# Side-chain swaps in a minibinder against a Lactococcus nitroreductase domain-containing protein

The target was a nitroreductase domain-containing protein from Lactococcus.

Target sequence: MGDLSLILKAGLAAPSGKNLQECNLVVLIEERSISKTIQTIEKAKNIERYTGFYRAPVLVLVCAPREAVYGTQDSACIIENILIAATSLKLGGTWNNQLTTISDNKDVINLLSNFGITSNYKVYGTILLGYPLFNESKEKQIDAKNRISYIT

Starting binder sequence: NGGVEKFLWPPKKLRPKLEKLNKIGQRILKGVREAAKEEGLSPKDIEELEEAVAEAIVDVIREILAADSDDDDDPFLD

A model of the two together, with the target as the first chain:
Amino acid sequence: MGDLSLILKAGLAAPSGKNLQECNLVVLIEERSISKTIQTIEKAKNIERYTGFYRAPVLVLVCAPREAVYGTQDSACIIENILIAATSLKLGGTWNNQLTTISDNKDVINLLSNFGITSNYKVYGTILLGYPLFNESKEKQIDAKNRISYIT
Amino acid sequence: NGGVEKFLWPPKKLRPKLEKLNKIGQRILKGVREAAKEEGLSPKDIEELEEAVAEAIVDVIREILAADSDDDDDPFLD
């Protein structure tokens, strides 16, 4: 069983509102499909060079109906499960929201239709996956005392 | 993002070699940043230089790992 397949299954195992399981995963592995996505973002945002995918060899698009009642919550659970599963396999990932923030752009809708994502769906989040290079390892600072309350 | 993070997905058997190459790349990038500061480059120019060097290092690492790969080393199927 390949590591990518295990990571994707971990994502699909995430809980969903009323167990509706409305999110689908669209995986971009081919360099051409990732390059077309970058070009579409550059056109939609009128920028010269988008570098926010970090040369990632795999993009996972989390897609659901635009009107999904739990689309945002469900996608967040899926994405976090994918990120944890990748870390457990000594890989890494990054949550990217670029496609989500421009989901209504006509060029983005057209791009996604070429990936089999109909216009009544949108991307709720993207995961960049791979072995992280040149990553600085820093521990996250957490103030747990002010964010946890015990009722006794 | 202030860093030059990149991603690769090598065949699993080549991951130990990738870990070593990553450590070497990190040392190279640190040296580039230090030299650029000593020469008085602006923060923007330093970031552009680091990005260009990181891209070149990724390309070299890919070539090294490709040379070590077997035809049946599909990183996405194992």

All structures and binding effects described here were predicted by computation, and none was measured in a laboratory.

## Trial 1: L29F+A54R

Binder Leu29 in helix 1 and Ala54 in helix 2 both rested against target Phe134. The predicted effect of L29F+A54R on affinity was severely detrimental, so the starting design remained the current lead.

The variant could not be placed reliably on the target, leaving no new contacts to interpret. Two larger side chains may have crowded the space around Phe134, though either swap could have been responsible.

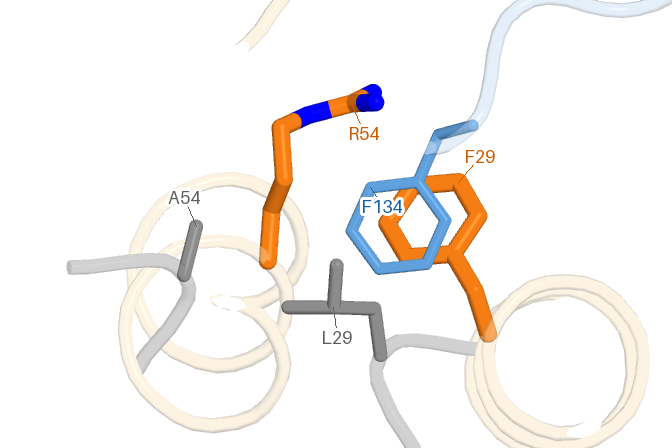
L29F and A54R beside target Phe134, with old side chains in gray, new ones in orange and target residues in blue. Throughout, dashed lines are the polar contacts of just the one model drawn; the text follows the consensus of the predictions, so the two can differ.

## Trial 2: F7Y+L77F

Phe7, on the binder's strand, shared a backbone hydrogen bond with target Tyr54 and lay against Tyr54, Ala56, Gly93, Gly130 and Pro132. Leu77, in the binder's tail, only grazed target Met1 and Gly2. The computed verdict on F7Y+L77F was improved binding, and both swaps were kept.

Tyr7 preserved the ring's contacts and added a hydrogen bond to target Thr94, while Phe77 reached target Ile29. A hydroxyl with a polar partner and a larger hydrophobic surface were both plausible gains, but their shares could not be separated.

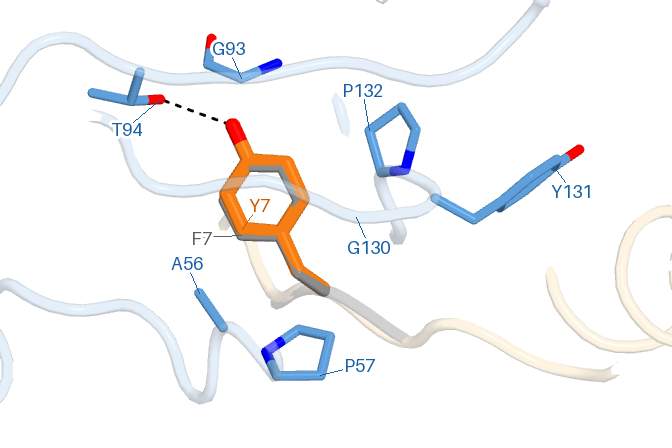
F7Y among target Ala56, Pro57, Gly93, Thr94, Gly130, Tyr131 and Pro132.

## Trial 3: N1Q+E51Q

Neither Asn1, at the binder's amino terminus, nor Glu51, in helix 2, had a lasting contact with the target. With N1Q+E51Q built in, the binder was expected to be an essentially unchanged partner, and the swaps were dropped.

Neither glutamine engaged the target, which probably explained the indifference.

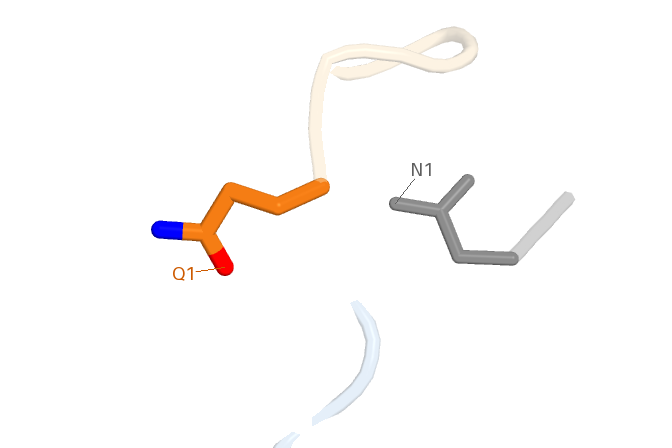
N1Q, with the old binder laid onto the new pose and no target residue near enough to draw.

## Trial 4: K6L+E51N

Lys6, on the binder's strand, touched target Tyr54, Arg55 and Phe134 and paired its backbone with Leu133. Binder Glu51 had no regular partner on the target. With K6L+E51N, the binder was predicted to grip the target worse, so the current lead stood.

Leu6 kept the same contacts and Asn51 made none, but binder Glu55 no longer nestled against target Arg55. That disturbance may have mattered, although the contacts offered no firm explanation.

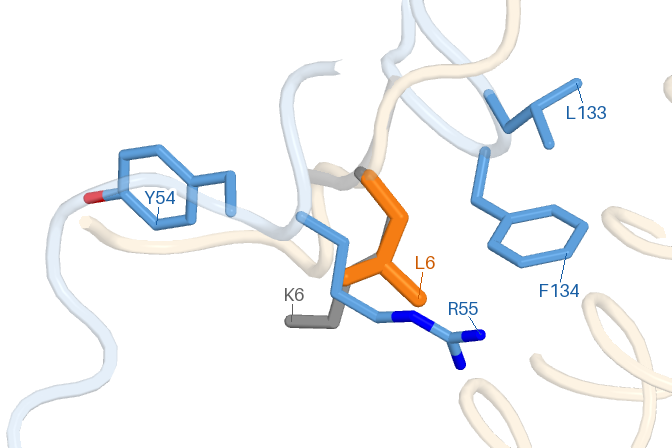
K6L beside target Tyr54, Arg55, Leu133 and Phe134.

## Trial 5: R15A+E55H

Binder Arg15, in helix 1, formed a salt bridge with target Asp3, hydrogen-bonded to the Leu89 backbone and touched Leu91. Binder Glu55, in helix 2, formed a salt bridge with target Arg55. The R15A+E55H variant's affinity was estimated to be far lower than that of the current lead, and it was discarded.

Neither new residue held on to the target, and the backbone bond from binder Tyr7 to target Tyr54 disappeared. Removing charge pairs at separate sites together was the likely cause.

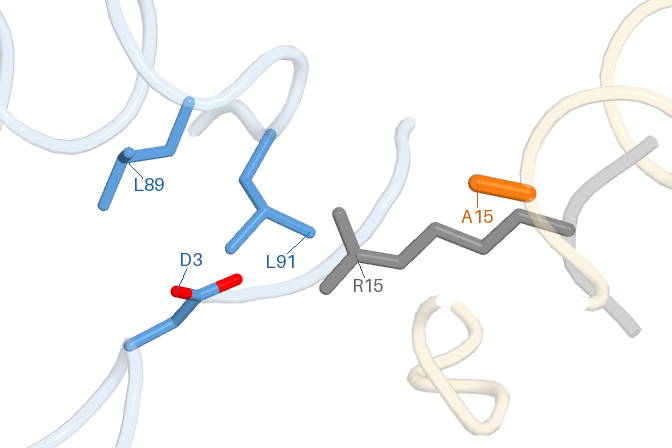
R15A near target Asp3, Leu89 and Leu91.

## Trial 6: L18M

Leu18, in the binder's first helix, sat against target Tyr131 and Leu133. L18M sent predicted binding down relative to the current lead and was not kept.

Met18 touched the same residues, but binder Arg15 shifted from target Leu89 and Leu91 toward Tyr131. The longer, more flexible methionine may have unsettled its neighbours.

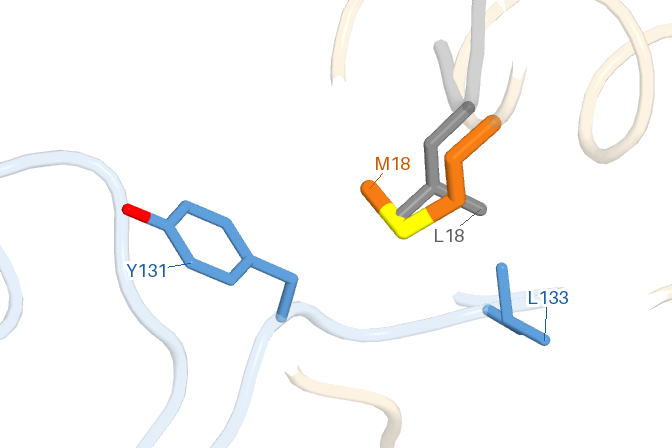
L18M against target Tyr131 and Leu133.

## Trial 7: E55R

Binder Glu55 lay alongside target Arg55, pairing with its positive charge. The modelled effect of E55R on affinity was detrimental, so the glutamate stayed.

The new arginine found no stable contact. Binder Glu5 picked up a salt bridge with target Arg55, but binder Lys6 lost some packing and Tyr7 lost its backbone bond to target Tyr54. Replacing attraction with repulsion probably disturbed the nearby strand.

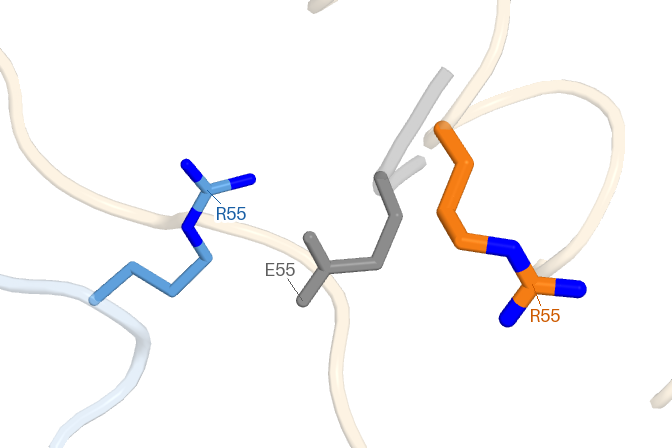
The binder's E55R swap beside target Arg55.

## Trial 8: A54E+E55K

On binder helix 2, Ala54 touched target Phe134 and Glu55 paired with target Arg55. The predicted verdict on A54E+E55K was reduced binding, and neither swap was kept.

Glu54 still touched Phe134, but Lys55 did not engage the target, and binder Tyr7 again lost its backbone bond to target Tyr54. The resemblance to E55R suggested that positive charge was unwelcome here, though A54E could also have contributed.

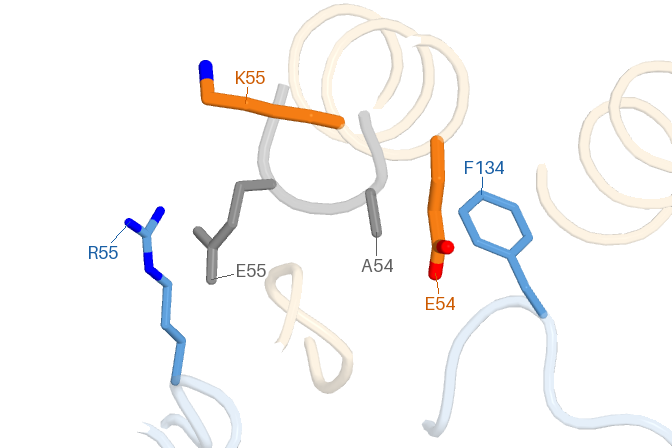
A54E and E55K near target Arg55 and Phe134.

## Trial 9: E5M

Glu5, in the loop before the binder's strand, touched only target Asn135. With E5M engineered in, the target was expected to find the binder a tighter partner, and this became the current lead.

Met5 kept that contact and also reached target Tyr54 and Pro132, while binder Tyr7 gained contact with target Leu129 and Tyr131. A flexible nonpolar side chain probably suited the tyrosine and proline rings better than a carboxylate had.

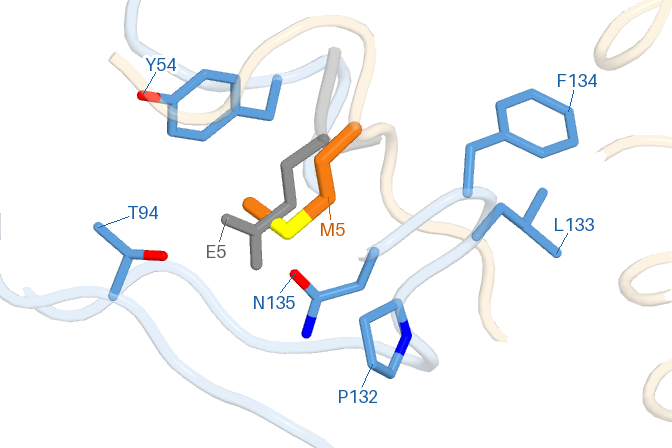
E5M with target Tyr54, Thr94, Pro132, Leu133, Phe134 and Asn135.

## Trial 10: Q26M+D72K

Binder Gln26, in helix 1, touched target Phe134 and hydrogen-bonded to the Asn135 backbone. Asp72, in the binder's tail, had no persistent target contact. With Q26M+D72K, the binder was predicted to grip the target better, and both swaps were carried forward.

Met26 gave up the hydrogen bond but stayed on Phe134, and Lys72 remained free. Binder Arg62 gained a salt bridge with target Glu30, and binder Phe76 reached target Pro57. A more hydrophobic setting for Phe134, a less acidic tail, or both may have helped.

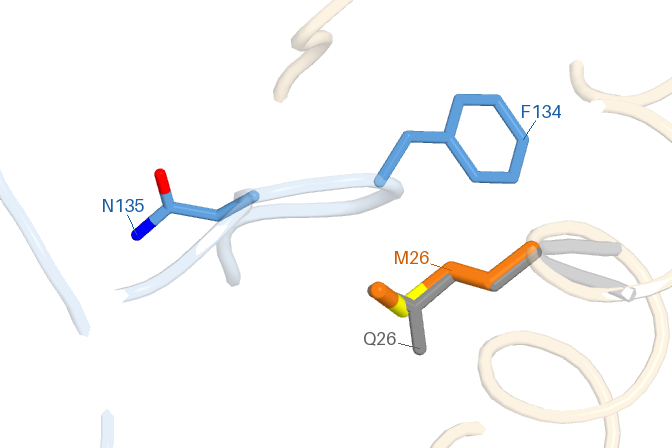
Q26M beside target Phe134 and Asn135.

## Trial 11: L18V

Binder Leu18 still spanned target Tyr131 and Leu133. The L18V variant's affinity was estimated to be close to that of the current lead, which was retained.

Val18 reached only Tyr131, which binder Pro10 now touched as well, while binder Arg15 lost its bond to the target Leu89 backbone. Gains and losses may have cancelled, and reaching Leu133 from this position appeared dispensable.

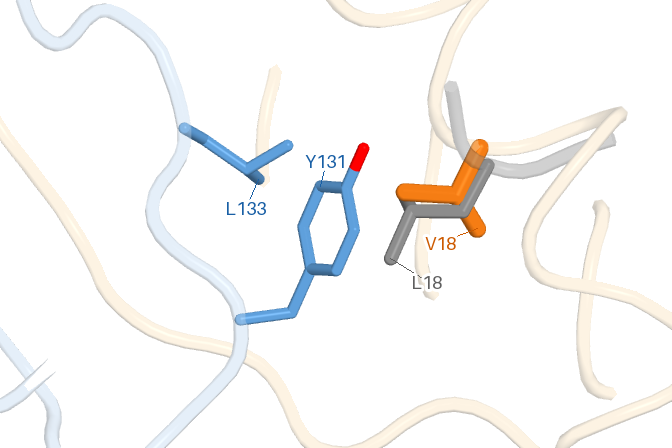
L18V near target Tyr131 and Leu133.

## Trial 12: Y7F+W9Q

Binder Tyr7 hydrogen-bonded to target Gly93 and Thr94. Trp9, just past the binder's strand, nestled among target Leu4, Pro57, Val58, Leu91, Leu129 and Gly130. Y7F+W9Q sent computed binding sharply down from the current lead and was rejected.

Phe7 kept most of the ring's packing but lost those hydrogen bonds, and Gln9 touched only Pro57. A smaller, polar side chain probably left the hydrophobic patch poorly covered, although its cost could not be separated from that of the missing hydroxyl.

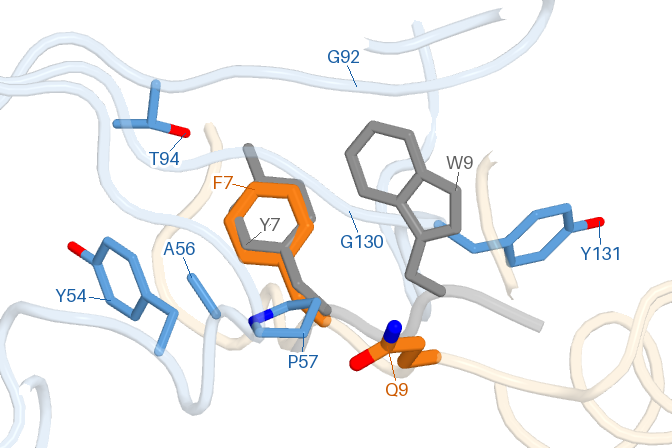
Y7F and W9Q with target Tyr54, Ala56, Pro57, Gly92, Thr94, Gly130 and Tyr131.

## Trial 13: K6D+R15K

Binder Lys6 lay against target Tyr54 and Arg55, while binder Arg15 engaged target Asp3, Leu89 and Leu91. The predicted effect of K6D+R15K on affinity was strongly detrimental, and the current lead stood.

Asp6 gained a salt bridge with target Arg55 but left Tyr54, as did binder Met5. Lys15 kept the Leu89 bond and touched target Lys90, but lost Asp3 and Leu91. The new charge pair apparently could not offset these losses, and lysine did not reproduce arginine's contacts despite sharing its charge.

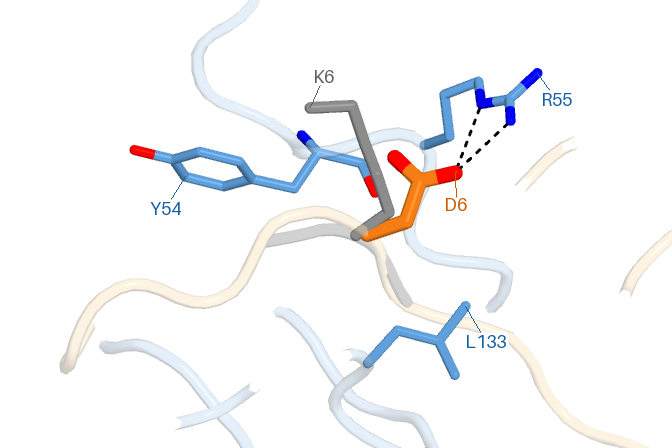
K6D beside target Tyr54, Arg55 and Leu133.

## Trial 14: K6L+F77N

Binder Lys6 touched target Tyr54 and Arg55, and Phe77 in the tail leaned on target Ile29. The modelled verdict on K6L+F77N was reduced binding, so both swaps were dropped.

Leu6 preserved the lysine's contacts, but Asn77 let go of the target, and the salt bridge from binder Arg62 to target Glu30 vanished. A loosened tail was a plausible cause. However, K6L had now appeared in two unfavorable pairs and may have carried its own cost.

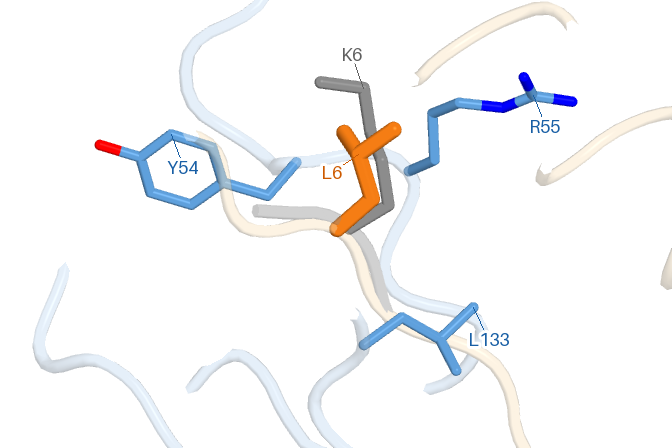
K6L with target Tyr54, Arg55 and Leu133.

## Trial 15: L18N+I57W

Binder Leu18 contacted target Tyr131 and Leu133, while Ile57 in helix 2 bordered target Phe134. Engineering in L18N+I57W was predicted to make the binder a looser partner, and the pair was set aside.

Asn18 only brushed the leucine's former partners. Trp57 touched Phe134, but binder Val58 no longer did. Weaker packing on Tyr131, crowding by the bulky tryptophan, or both could have explained the decline.

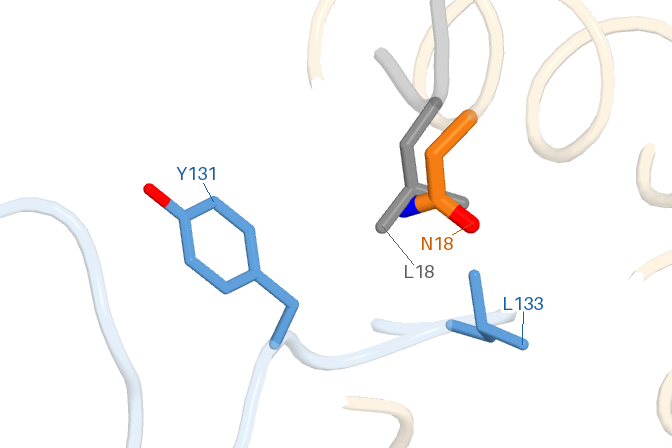
L18N near target Tyr131 and Leu133.

## Trial 16: L18T+D78E

Binder Leu18 rested on target Tyr131 and Leu133, and the binder's last residue, Asp78, skimmed target Gly2. With L18T+D78E, the binder was computed to grip the target better, and both swaps entered the current lead.

Like valine, Thr18 touched only Tyr131, with binder Pro10 joining it. This time binder Glu19 also hydrogen-bonded to Tyr131. Glu78 still only skimmed Gly2, though binder Phe76 gained contact with target Glu30. A compact, branched residue may have let its neighbours settle around Tyr131, but the benefit could also have come from the tail.

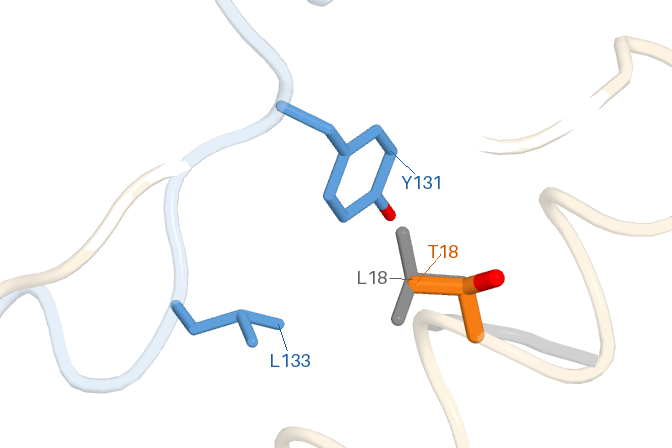
L18T beside target Tyr131 and Leu133.

## Trial 17: F76Y

Phe76, in the binder's tail, lay against target Ile29, Glu30, Pro57 and Val58. The F76Y variant's estimated affinity was about that of the current lead, so phenylalanine stayed.

Tyr76 kept the hydrophobic contacts and hydrogen-bonded to Glu30. The new bond may have only repaid the cost of stripping water from the polar groups.

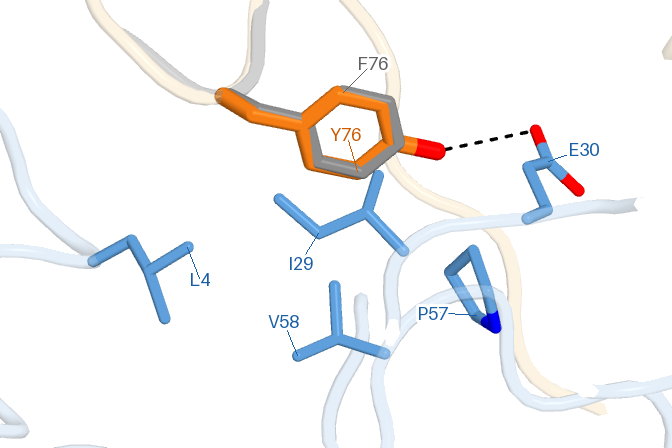
F76Y among target Leu4, Ile29, Glu30, Pro57 and Val58.

## Trial 18: R62K

Binder Arg62, in helix 2, paired with target Glu30 while sitting near the like charge of target Arg55. R62K left predicted binding flat against the current lead and was not adopted.

Lys62 had the same salt bridge and the same positive neighbour, suggesting that either basic side chain could serve here.

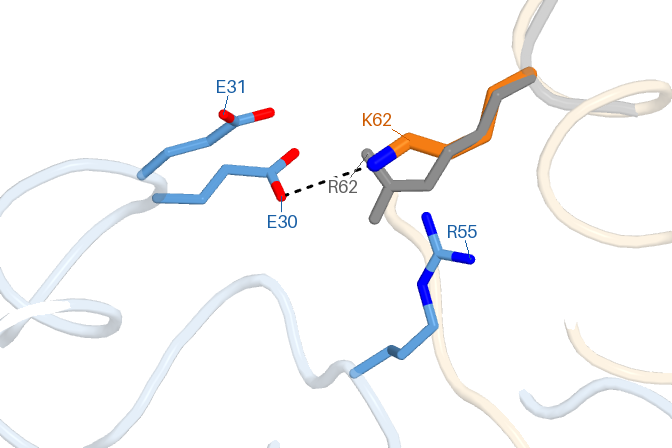
R62K near target Glu30, Glu31 and Arg55.

## Trial 19: E55G+V58F

On binder helix 2, Glu55 formed salt bridges with target Arg49 and Arg55, and Val58 touched target Phe134. E55G+V58F had no appreciable predicted effect on affinity, and the current lead was retained.

Gly55 lost the salt bridges, while Phe58 reached target Arg55 and Leu133, and binder Ile61 met target Leu133 and Phe134. The added packing may have compensated for the lost charge pairs, though neither swap was tested alone.

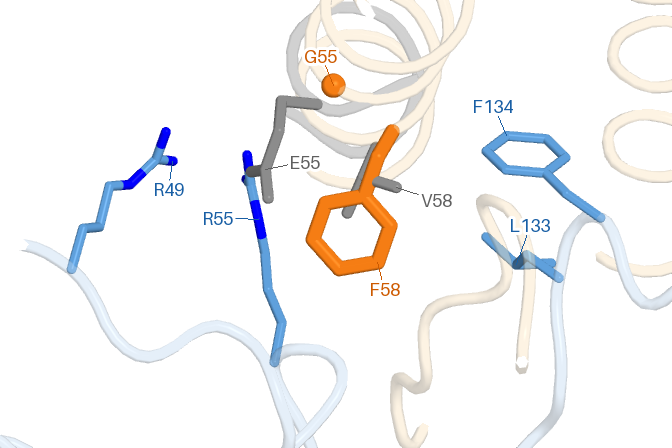
E55G and V58F with target Arg49, Arg55, Leu133 and Phe134.

## The final design and what this target wanted

The best design came from trial 16 and carried E5M+F7Y+L18T+Q26M+D72K+L77F+D78E. It was predicted to bind far better than the starting binder, with a confidently modelled interface.

Final binder sequence: NGGVMKYLWPPKKLRPKTEKLNKIGMRILKGVREAAKEEGLSPKDIEELEEAVAEAIVDVIREILAADSDDKDDPFFE

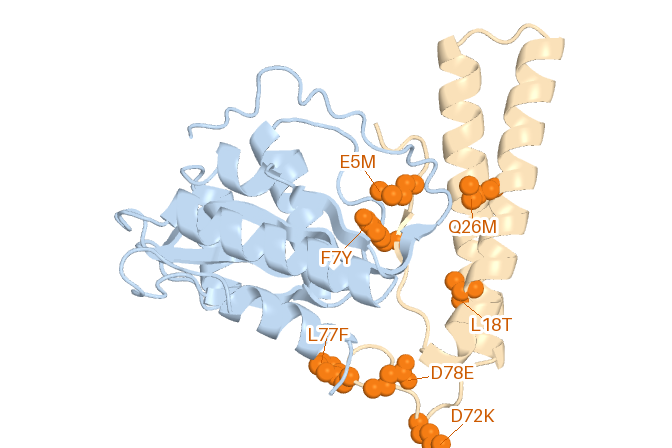
The whole final complex, with the target in pale blue, the binder in pale orange and side chains that differ from the start as orange spheres.

The predictions favored a short binder strand, residues 6 to 8, whose backbone paired with target Leu133, Tyr54 and Tyr131. Binder Tyr7 combined ring packing with hydrogen bonds to target Gly93 and Thr94, and binder Trp9 covered a broad hydrophobic patch. Nonpolar Met5 extended this surface and was the only improvement traced to a single swap.

On the helices, the favored design surrounded target Phe134 with nonpolar Met26, Leu29, Ala54, Ile57 and Val58. It met target Tyr131 with compact Thr18 and a hydrogen bond from Glu19. Complementary charges completed the fit: binder Lys12 and Arg15 faced target Asp3, binder Glu55 and Asp59 faced target Arg55, and either arginine or lysine at binder position 62 faced target Glu30. In the tail, aromatic rings at 76 and 77 covered target Ile29.

The predictions argued most directly against positive charge at binder position 55 and methionine at 18. Paired swaps, where blame was less certain, also argued against replacing binder Lys6 or Arg15, putting polar amides at 9, 18 or 77, and adding bulk at 29, 54 or 57 around target Phe134.